Client: The target is a YdhG-like domain-containing protein from Bacteroidota.

Target sequence: MKAKLSDQEQVTEHIQELEPSVGQIVETLRQIILSTDPEIGERIKWNNPSFYYTGEMKEFDPKEYKRDLIVMNLHKGRIMLVFPSGAKVNDQSGLLEGDYKDGRRIAVFKDTEDVQAKQGALQKIIVDWLELVDKE

Starting minibinder: SEEEEFAEIERILDRLLRATEAARQGEDGRAAEEEIYEILDELSELKDRIEAQPDSPAAEALLDYIDEVFELAWFFLVAIEEARRR

Modelled complex:
């Protein structure tokens, strides 16, 4: 038996180890993402906080990232959200950037004020993404 | 064995450095970023395998090395992405 911390506790610990100013921004984003829908879960992926659809889905190849909504890239205090399948969302706000051929998209945030200004667009993208998940 | 696991980490690092060098030489930076995302998945799987082992100085050294390669992968990913956006 291993696992001494839950996924939630691991994400909390990760955020607490960040520089305080970065940690504040990241926690704000975390709460915005989680509050968007009760079927959004959190875990550590790629050594960073990540968020995924927790509901029932049809079988899929894990490499397709069908369950994964967002993985954070926090290297060197950067506040970046990676959407592994972001291309399938029709984002009219311009928040999603990148033109990766594998469908990956990103969103970048400067500070708490920027997060709050972009909150509506972020939550709309998440809602639209959740409607596209291949549910059972 | 720990030797095989060290060699696995070194092969991943070599792939990371090659992808980064290709992007620096003017090759398609998107391809390098995609390769680095694959590397992140492989590092995660390897880390999970080593964390499932009993605690030992060797396991700790491997985990430290993996975390260093994680940090380097994120560093290069960001650098390539920023260069491409400019």

Consultant: All structures and effects here come from computational prediction, and no binding has been measured.

Client: What happens with the binder edits L77R and R85S?

Consultant: L77 has no steady partner, while R85 forms a salt bridge with target E97. The mutant is disfavored by the calculation, so the starting design remains the template. It cannot be placed reliably on the target, leaving the cause unclear.

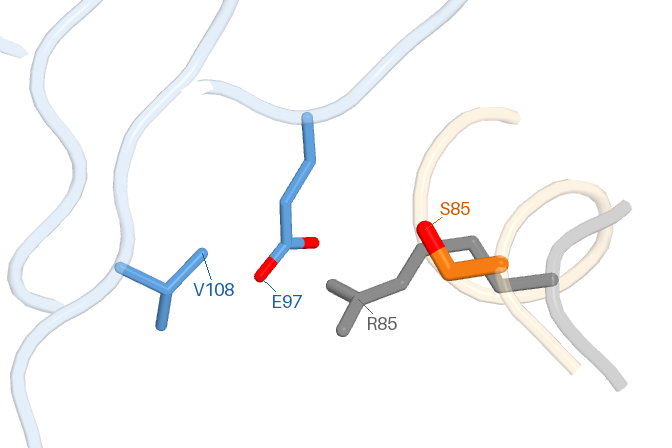
R85S near target E97 and V108, overlaid on the template's pose, with the old side chain gray, the new orange and target residues blue. The close-ups each come from a single predicted structure, whose polar contacts are dashed; the text counts only contacts that most of the models share.

Client: How about R30L with S44Q?

Consultant: R30 only grazes target D99, and S44 brushes target W46. The pair is expected to enhance affinity and becomes the template. L30 rests against target Y100, while Q44 lies along target K45 and W46 and hydrogen-bonds to the W46 backbone. Leucine's nonpolar surface or glutamine's longer reach could be responsible.

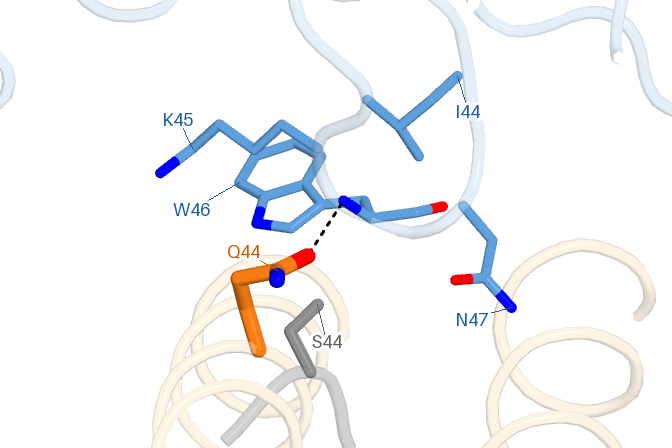
S44Q beside target K45, W46 and N47.

Client: And E34F?

Consultant: E34 hydrogen-bonds to the backbone of target K101 but sits against the like-charged target D102. The predicted effect is negative. F34 still meets D102, so losing the hydrogen bond may cost more than relieving the repulsion gains, at least with a rigid ring there.

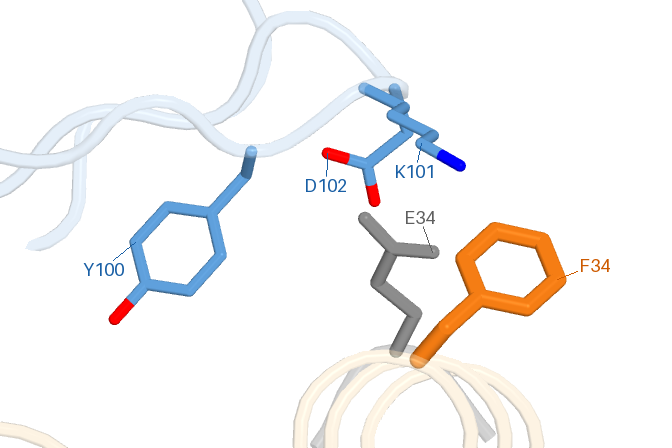
E34F with target Y100, K101 and D102.

Client: What does Q44K do?

Consultant: Q44 contacts target K45 and W46, including the backbone hydrogen bond. This edit is predicted to impair binding greatly, and no dependable pose emerges. Lysine lacks glutamine's amide and may be repelled by target K45.

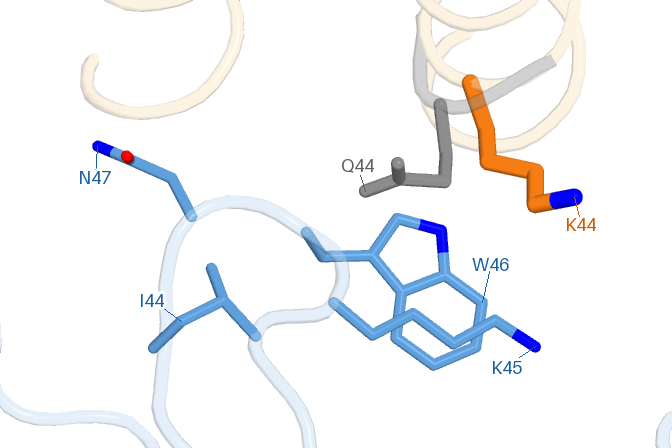
Q44K beside target K45, W46 and N47.

Client: What about Y37E with F70Q?

Consultant: Y37, on the binder's second helix, lies against target W46, V82 and R104; F70, on the third, meets target W46 and N47. The mutant is a far poorer predicted binder, with uncertain placement. Swapping two rings for polar side chains probably uncovers W46, though neither edit is isolated.

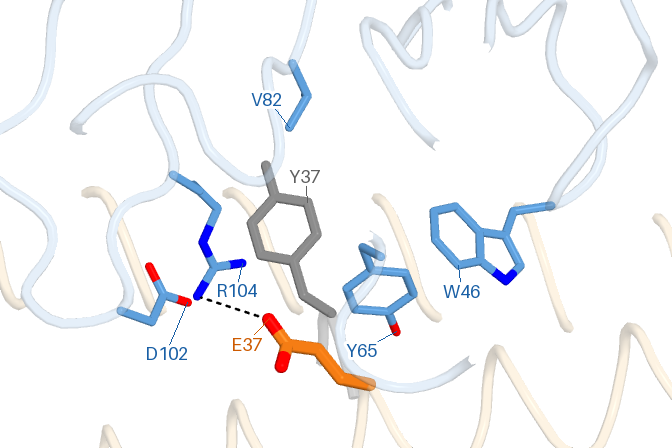
Y37E among target W46, V82 and R104.

Client: And F70Y with R85M?

Consultant: F70 leans on target W46 and N47, and R85 pairs with target E97 near the like-charged target R78. The edits are expected to reduce affinity. Without a trustworthy pose, the added hydroxyl and the lost salt bridge both remain possible causes.

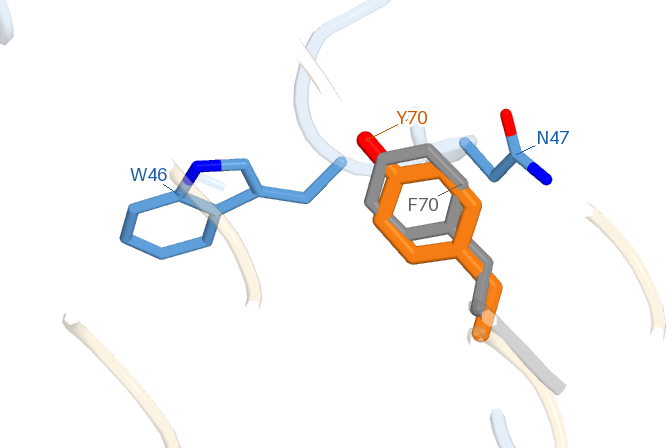
F70Y next to target W46 and N47.

Client: How do E45K and E81R fare?

Consultant: E45 skims target K63, and E81 forms a salt bridge with target R78. Predicted binding is about the same, so the template stays. K45 remains peripheral, while R81 reaches target M80 and I106 and pairs with target E97. Binder E38 and R84 gain salt bridges to target K63 and D99, respectively, but binder D41 loses its hold on target W46. The gains and losses may cancel.

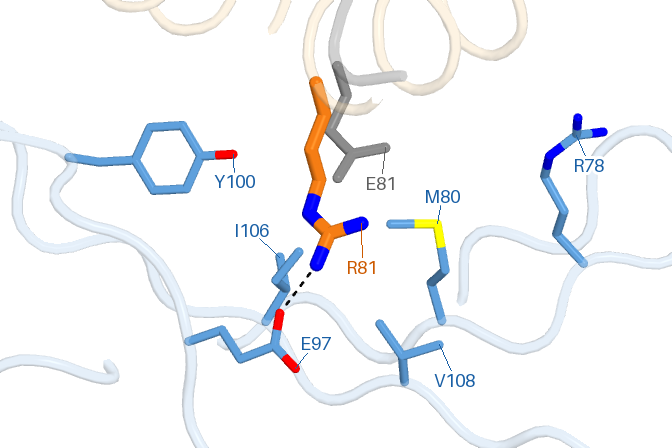
E81R among target R78, M80, E97 and I106.

Client: What comes of Y37I with E81D?

Consultant: Y37 covers target W46, V82 and R104, and E81 pairs with target R78. The calculation disfavors this mutant. I37 retains only W46, and D81 hydrogen-bonds to target Y100, which binder E33 leaves for a salt bridge with R104. Both new side chains are shorter and may fall short of useful partners.

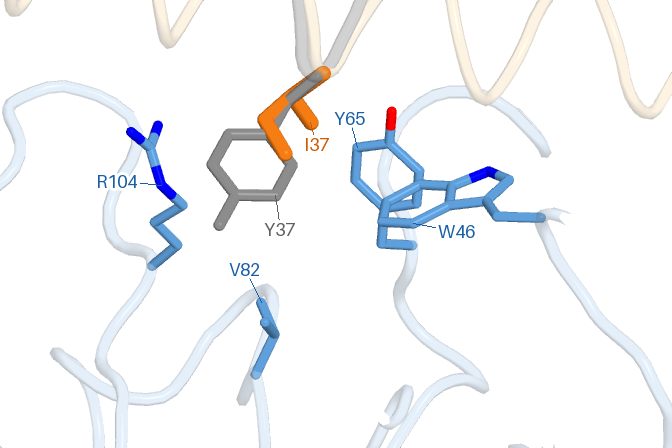
Y37I among target W46, V82 and R104.

Client: And E34M with L40M?

Consultant: E34 bonds to the backbone of target K101 beside D102, and L40 touches target W46. The predicted effect is neutral, and neither edit is kept. M34 lies against K101 and D102, and M40 still meets W46. Flexible methionine may make up for the lost bond better than phenylalanine does, although L40M could also be compensating.

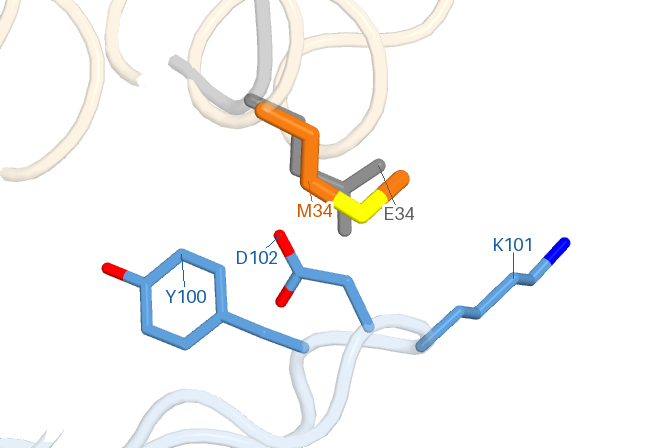
E34M with target Y100, K101 and D102.

Client: What about F75E with R85W?

Consultant: F75 rests on target H75 and K76, and R85 pairs with target E97. Expected affinity hardly changes, and the template stands. E75 keeps the H75 contact, while W85 only brushes E97. Binder E34 gains contact with target Y100 and K101 as binder D41 loses target W46. The salt bridge to E97 seems dispensable in this combination.

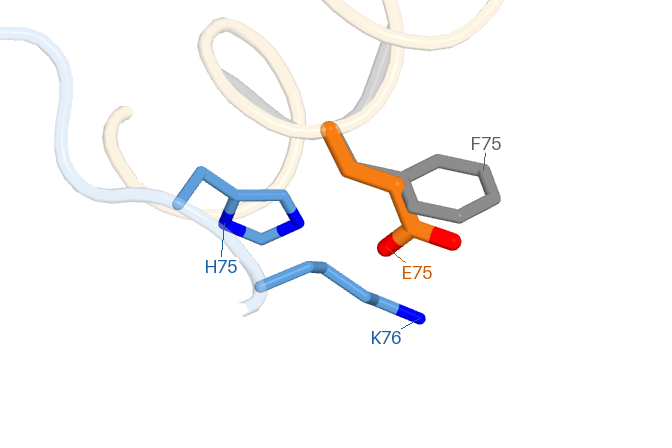
F75E beside target H75 and K76.

Client: How does Y37R with D67E turn out?

Consultant: Y37 sits against target W46, V82 and R104, and D67 hydrogen-bonds to target N47. The predicted effect is strongly negative, and the binder's position is unresolved. Arginine may be repelled by R104, or the longer glutamate may misalign the bond to N47.

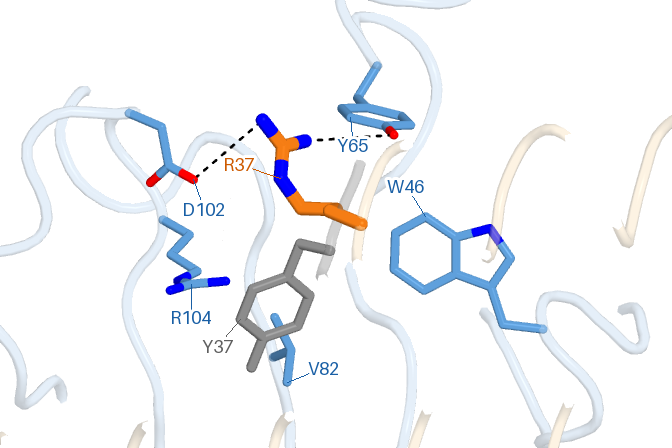
Y37R among target W46, V82 and R104.

Client: And F70W with R85P?

Consultant: F70 contacts target W46 and N47, and R85 bridges to target E97. This pair is expected to reduce affinity sharply. No reliable complex results, but tryptophan may be too bulky, and proline may disturb the end of the helix.

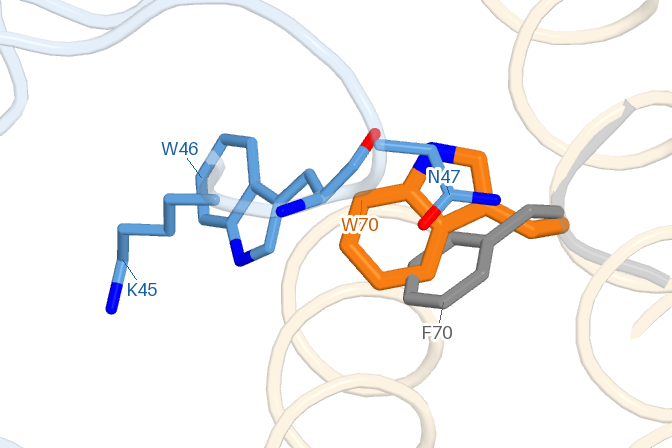
F70W near target K45, W46 and N47, overlaid on the template's pose.

Client: What follows from F70K with E81V?

Consultant: These replace the ring against target W46 and N47 and the acid paired with target R78. The mutant is heavily disfavored by the calculation and has no convincing pose. Lysine is probably a poor substitute for a flat nonpolar ring, and valine cannot form a salt bridge.

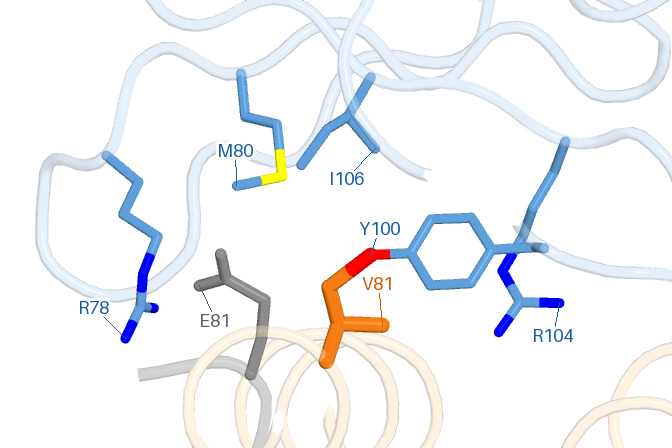
E81V among target R78, M80 and Y100.

Client: What does Y37F do?

Consultant: Y37 contacts target W46, V82 and R104, and the edit removes only its hydroxyl. It is predicted to improve binding greatly, making this the new template. F37 keeps V82 and R104 and exchanges W46 for target Y100. Binder E34 trades the like-charged target D102 for contact with Y100 and K101, binder E71 bonds to target H75, and binder L40 leaves W46. This site seems to suit an aromatic ring, which may settle better without a polar tip to accommodate.

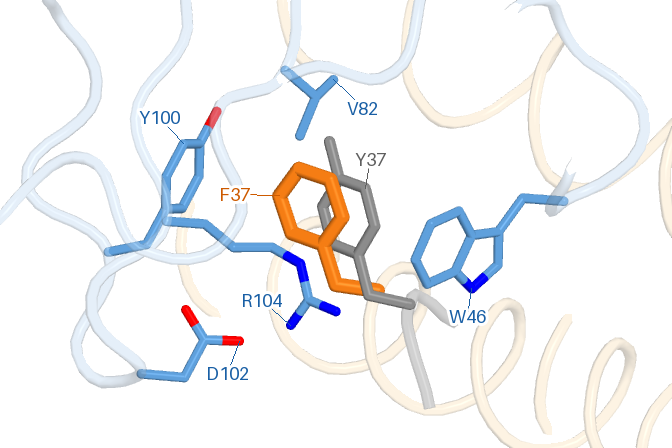
Y37F among target W46, V82, Y100 and R104.

Client: And E38Q with V78F?

Consultant: E38 has no steady partner, and V78 touches target K76 and R78. This is a better predicted binder, and both edits join the template. Q38 still makes no lasting contact, while F78 lies against R78. Binder W74 shifts from target H75 to N48, binder E71 loses its bond to H75, and binder F75 loses K76. A ring against arginine's flat charged group may help, but removing the charge at binder position 38 could also contribute.

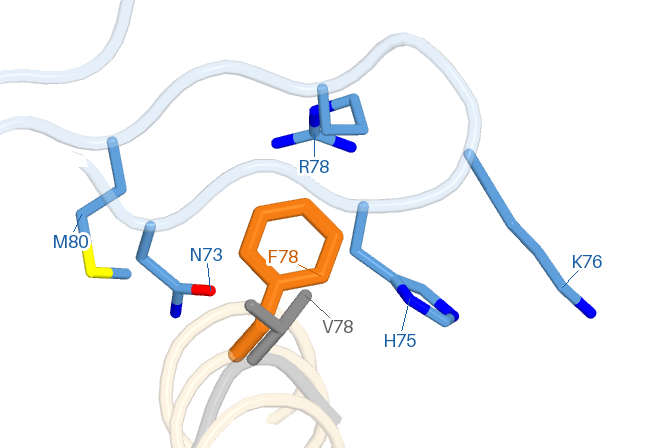
V78F near target H75, K76 and R78.

Client: How about D64E with F75E?

Consultant: D64 has no consistent target contact, and F75 now rests on target H75 alone. The pair is predicted to impair binding severely and is not kept. E64 has no steady partner either, while E75 keeps H75 and gains a salt bridge with target K76, so the contacts don't explain the result. F75E is tolerated alongside R85W on the earlier template, so the accompanying edit or the background may matter.

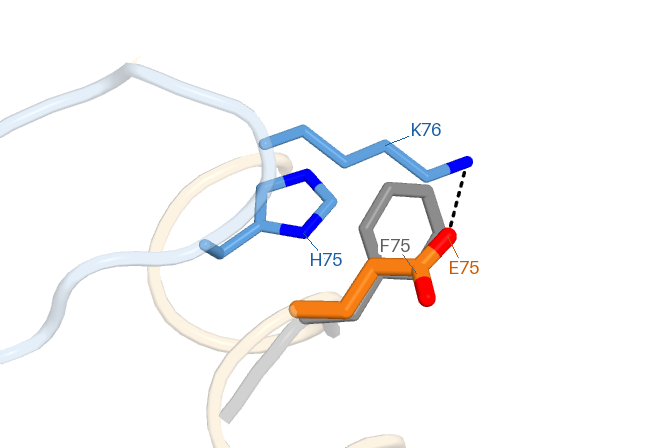
F75E beside target H75 and K76.

Client: Which design comes out best?

Consultant: The one carrying R30L, Y37F, E38Q, S44Q and V78F. It is a far better predicted binder than the start, with a confidently modelled interface.

Final sequence: SEEEEFAEIERILDRLLRATEAARQGEDGLAAEEEIFQILDELQELKDRIEAQPDSPAAEALLDYIDEVFELAWFFLFAIEEARRR

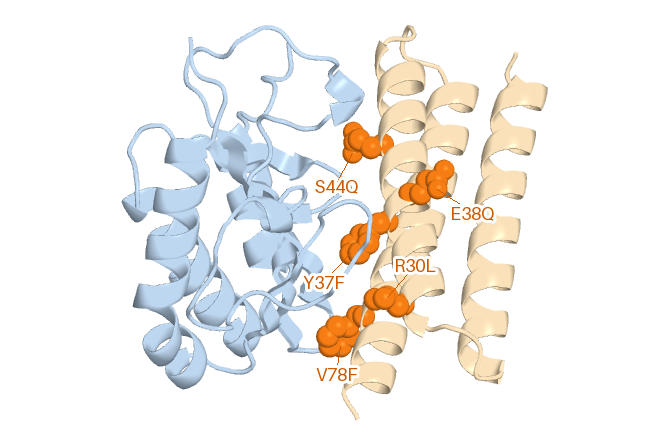
The final complex, with the target pale blue, the binder pale orange and side chains that differ from the start as orange spheres.

Client: So what does this target want from a binder?

Consultant: The predictions favor nonpolar side chains from two helices, bordered by hydrogen bonds. The clearest preference is phenylalanine at binder position 37, against target V82, Y100 and R104, with binder L30 also meeting Y100. The target's W46 and N47 loop is held by binder F70 and by hydrogen bonds from binder D41, Q44, K47, D67 and W74, though D41, K47 and W74 are never varied. Target R78 takes a ring from binder F78 and a salt bridge from binder E82.

On the binder, the predictions argue against lysine at 44 and phenylalanine at 34. Every mutant that replaces F70 or puts a nonaromatic residue at 37 is also disfavored, although each carries a second edit. Positions 81 and 85 tolerate some changes, and extra salt bridges do not by themselves ensure better predicted binding.